The target is Immunity protein 50.

Target sequence: MISHAELVESIFGYWPEFSDGRIEFFSFEQPGIVCLRIFYIDSNIQKAAAVSLRFTGVIDIDLSEVLSENVIDVLSVSSTSPAIVTIEGCYGLCGTFKCTSAEVTSVVPNNSFKADGYAAA

Starting nanobody, numbered sequentially along its chain: EVQLVESGGGLVQPGGSLRLSCAASGRTDGVTRMGWYRQAPGKGRELVAGIGTRGGRTGYADSVKGRFTISRDNAKNTLYLQMNSLRPEDTAVYYCAFRTRDETGGTVTTETYWGQGTLVTVSS

The structures and binding effects described here may be plausible, but all are computed rather than measured.

## Candidate 1: G52P

With G52P, in the nanobody's CDR2, the design is predicted to bind worse. Neither it nor the starting design settles into a reliable pose, so contacts cannot explain the difference. The starting design remains the current lead.

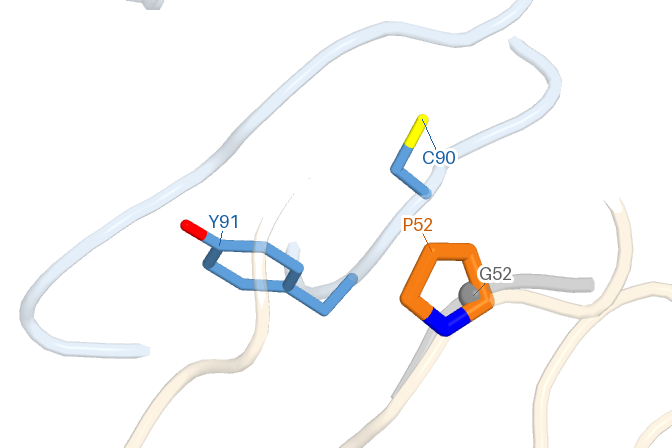
G52P near target C90 and Y91, with the old binder laid onto the new pose; in close-ups, old side chains are gray, new ones orange and target residues blue. Here and below, any dashes link polar atoms that lie close in one sampled model; a bond that most other predictions lack is treated as absent in the text.

## Candidate 2: R33L

The CDR1 mutation R33L is predicted to impair binding. It trades a positive charge for a hydrophobic side chain, but the binder's placement stays too uncertain to suggest a cause. R33 is kept.

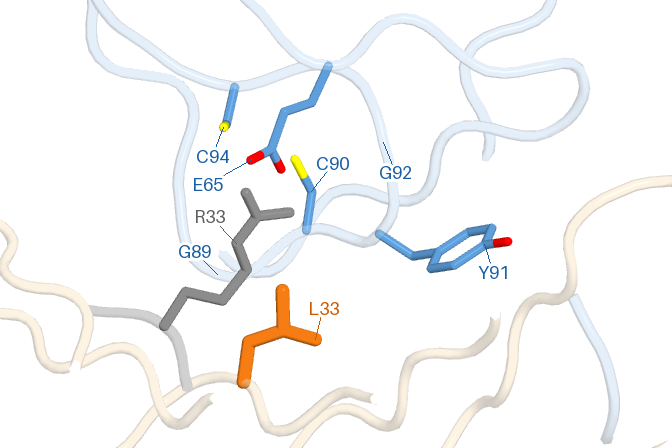
R33L with target E65, C90 and G92.

## Candidate 3: G52R

G52R is predicted to bind worse than the current lead. A long, charged side chain replaces glycine, and again there is no dependable pose to interpret. G52 stays.

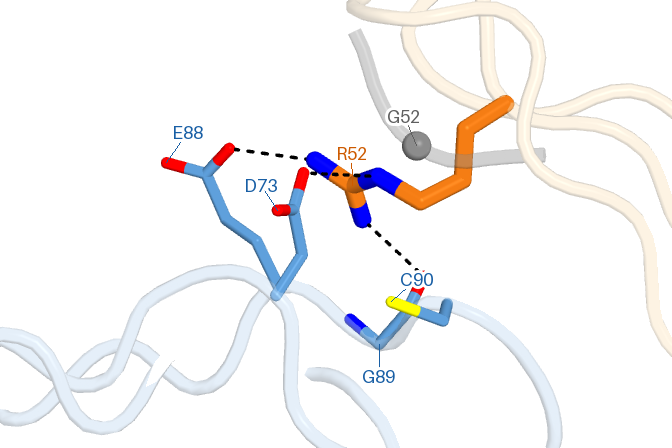
G52R with target D73, E88 and C90.

## Candidate 4: T112Y

With T112Y, in CDR3, the modelled interface improves greatly. The binder now takes a well-defined pose, with Y112 packing against target E65 and hydrogen bonding to it. Tyrosine reaches farther than threonine and offers a broad ring as well as a hydroxyl, which may help anchor the complex. This becomes the current lead.

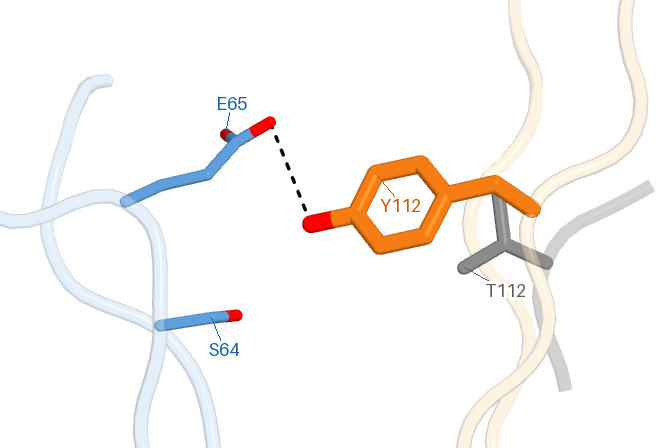
T112Y with target S64 and E65.

## Candidate 5: G55Q

G55Q, in CDR2, is predicted to improve binding. Glycine offers only a backbone hydrogen bond to target D73. Glutamine keeps it, adds a hydrogen bond to target E17 and packs against D73 and V74, while binder R54 gains packing on target E88. A neutral hydrogen bond donor appears to suit this acidic patch, and Q55 is carried forward.

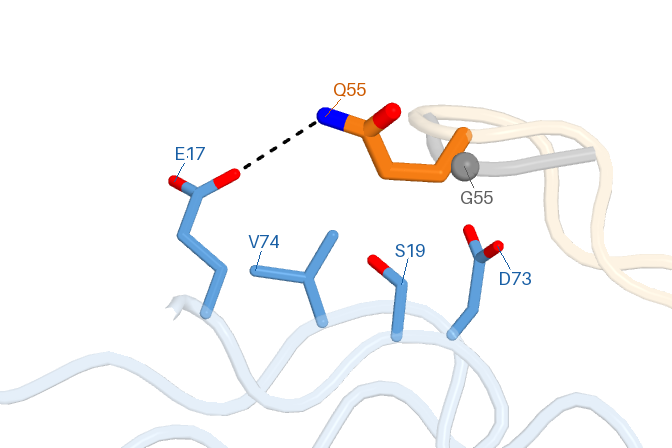
G55Q with target E17, D73 and V74.

## Candidate 6: G50R

The modelled interface deteriorates sharply with G50R, in CDR2. The glycine only grazes target C90 and Y91, yet arginine here leaves no reliable pose. Glycine's value probably lies in letting the surfaces approach closely, so it stays.

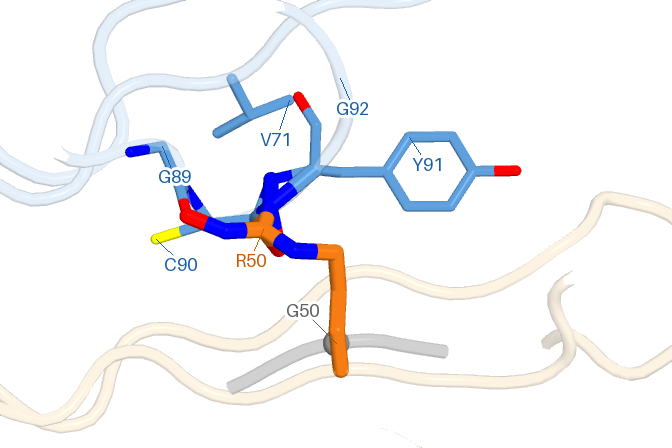
G50R with target C90 and Y91.

## Candidate 7: Y112R

Y112R is predicted to bind far worse. Tyrosine's packing and hydrogen bond with target E65 give way to an uncertain placement of the whole binder. Arginine could in principle pair with glutamate, but the ring's shape seems to matter more than opposite charge. Y112 is retained.

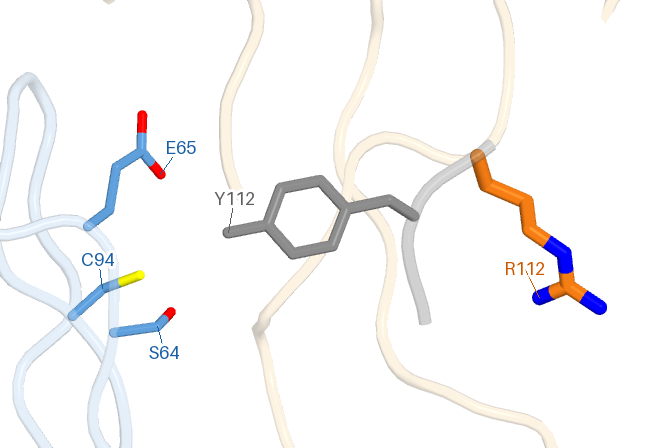
Y112R with target S64 and E65.

## Candidate 8: R99K

In CDR3, R99K is predicted to impair binding. Both side chains pack against target C94. Lysine adds a hydrogen bond to target S64, and binder V108 gains packing on target T96, so the contacts do not account for the decline. The current lead is unchanged.

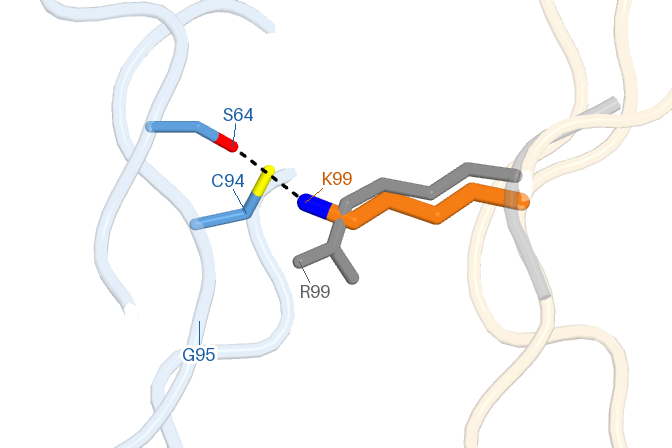
R99K with target S64, C94 and G95.

## Candidate 9: R33N

R33N makes the modelled interface deteriorate greatly. In the current lead, R33 forms a salt bridge with target E65, packs on C90 and hydrogen bonds to the backbone of G92. With asparagine, no clear pose emerges. Like leucine, it lacks arginine's reach and charge, which probably explains why R33 is favored and stays.

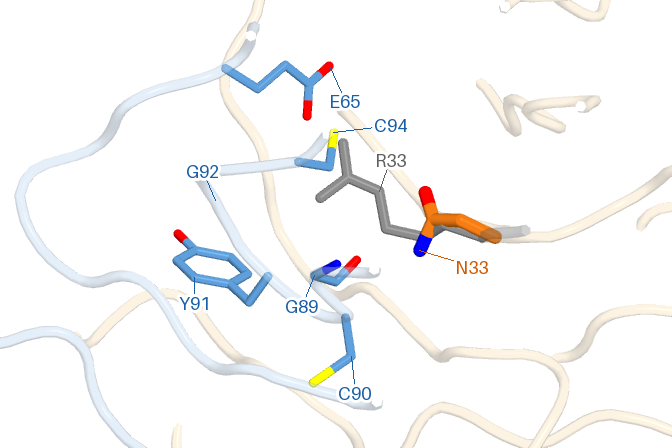
R33N with target E65, C90 and G92, the variant laid onto the earlier design's pose.

## Candidate 10: G52F

With G52F, the design is predicted to bind much worse. G52 lies lightly against target D73 and C90, and phenylalanine leaves the pose undefined. Proline, arginine and phenylalanine differ chemically but all add bulk, suggesting there is little room here. Glycine is kept.

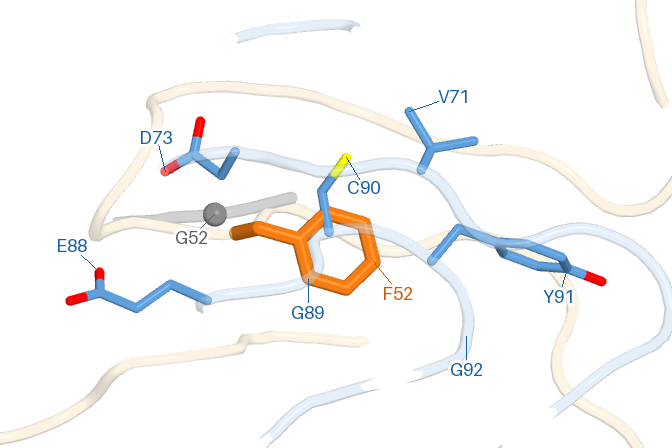
G52F with target D73 and C90, the variant laid onto the earlier design's pose.

## Candidate 11: R99E

R99E is predicted to impair binding. Arginine's packing on target C94 shrinks to a glancing contact. Binder E103 and V108 gain packing on target I84 and T96, respectively, but binder L47 loses its contacts with target L67 and Y91, and binder R54 its salt bridge with target E17. Glutamate may cover this uncharged spot poorly and shift the pose. The mutation is dropped.

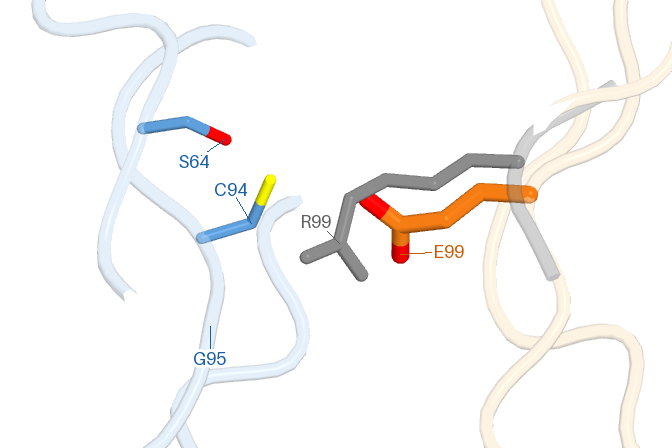
R99E with target S64, C94 and G95.

## Candidate 12: R57K

The modelled interface is essentially unchanged by R57K, in CDR2. Both residues pack on target S19, D20 and D73, form a salt bridge with D20 and make a backbone hydrogen bond to D73. Lysine also touches target C90. Either long, positive side chain seems adequate, and the current lead keeps R57.

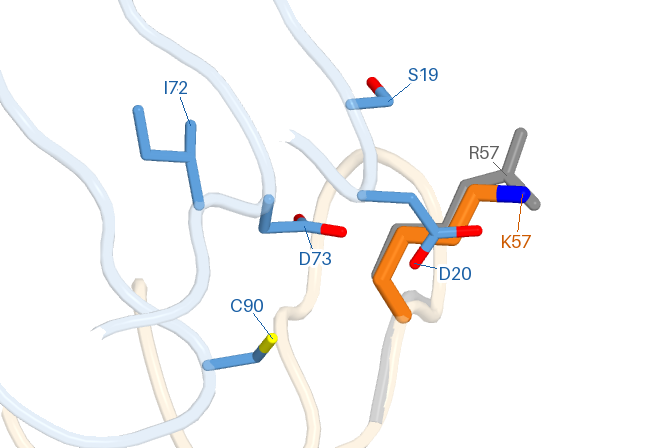
R57K with target S19, D20, D73 and C90.

## Candidate 13: R101I

The modelled interface improves with R101I, in CDR3. Isoleucine packs on target T96, as arginine does. Binder V108 gains packing on target I84 and T96, although binder R54 loses its salt bridge with target E17. A compact hydrophobic side chain may help the loop settle against the target's strands. I101 joins the current lead.

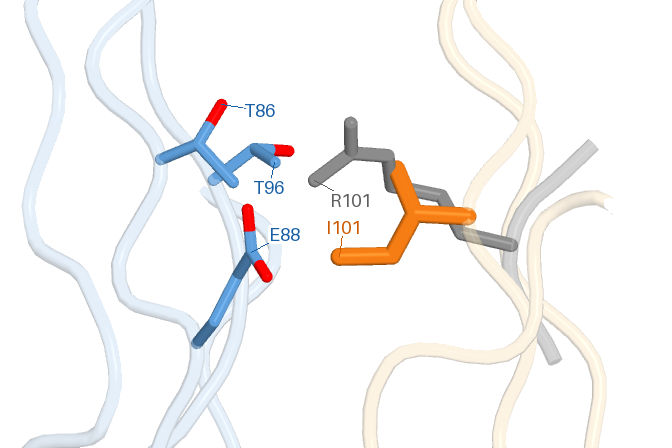
R101I with target T86, E88 and T96.

## Candidate 14: E111Y

E111Y, also in CDR3, is predicted to bind worse. Neither residue makes lasting contact with the target, so any cause is likely indirect, perhaps a change in loop shape. E111 remains.

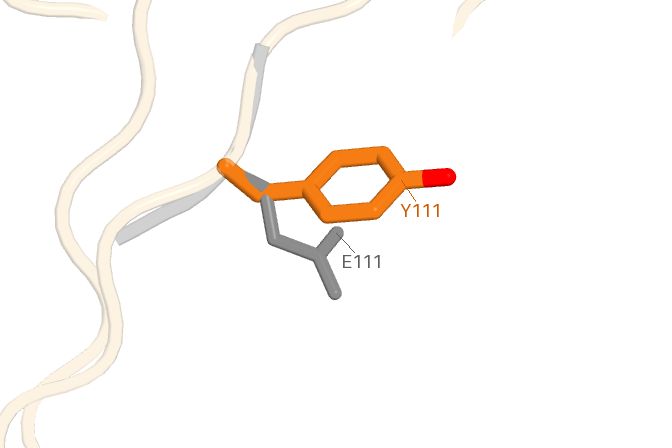
E111Y, with no target residue close enough to be drawn.

## Candidate 15: G59L

G59L, in CDR2, is predicted to impair binding severely. Glycine just brushes target C90 and Y91, whereas with leucine the binder has no dependable pose. As at positions 50 and 52, added bulk probably keeps the surfaces apart. G59 is kept.

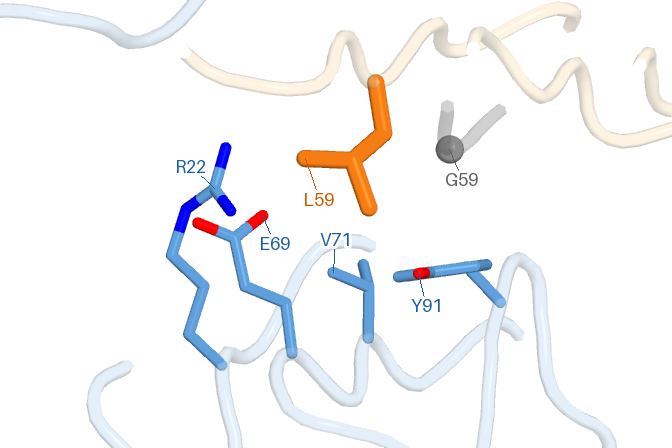
G59L with target E69, V71 and Y91.

## Candidate 16: R99F

With R99F, the design is predicted to bind better. Phenylalanine extends arginine's packing on target C94 to G95. Elsewhere, binder I101, T110 and Y112 gain packing on target G95, D62 and S64, respectively. A flat, nonpolar ring probably covers this cysteine and glycine surface better than arginine, lysine or glutamate can. F99 is carried forward.

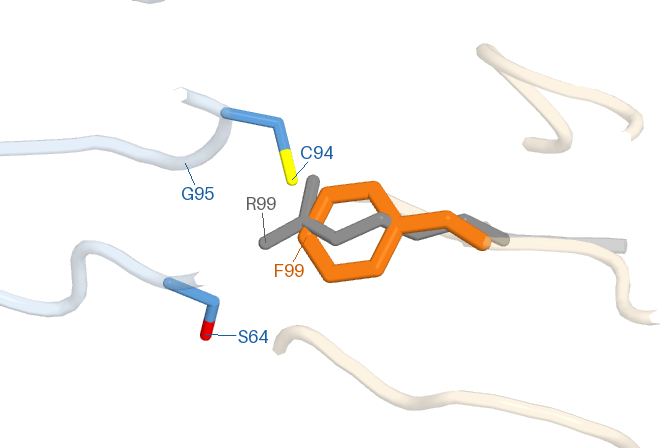
R99F with target S64, C94 and G95.

## What the predictions favor

The best design combines G55Q, R99F, R101I and T112Y. It has a well-defined modelled interface and is predicted to bind far better than the starting nanobody.

Final sequence: EVQLVESGGGLVQPGGSLRLSCAASGRTDGVTRMGWYRQAPGKGRELVAGIGTRQGRTGYADSVKGRFTISRDNAKNTLYLQMNSLRPEDTAVYYCAFFTIDETGGTVTTEYYWGQGTLVTVSS

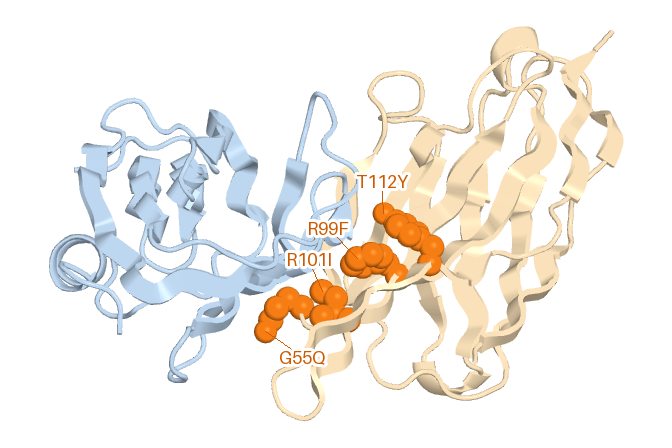
The final complex, with the target pale blue, the binder pale orange and side chains that differ from the start as orange spheres.

The predictions favor holding target E65 with binder R33, through a salt bridge, and Y112, through packing and a hydrogen bond. Framework Y37 also engages E65, while binder L47 packs on target L67 and Y91.

Around target E17, D20, D73 and E88, they favor polar and positive CDR2 residues: glutamine at binder position 55 and arginine or lysine at 57, alongside R54. Backbone hydrogen bonds from binder residues 54 to 57 converge on target D73.

Over target C94, G95, T96 and I84, they favor nonpolar CDR3 side chains: an aromatic ring at binder position 99 and isoleucine at 101, supported by V108.

The changes to avoid are added bulk at binder glycines 50, 52 and 59, which sit close to target C90, replacement of R33 or Y112, charge at 99, and tyrosine at 111. Although much of this target surface is acidic, positive charge appears useful only where it fits and reaches a partner.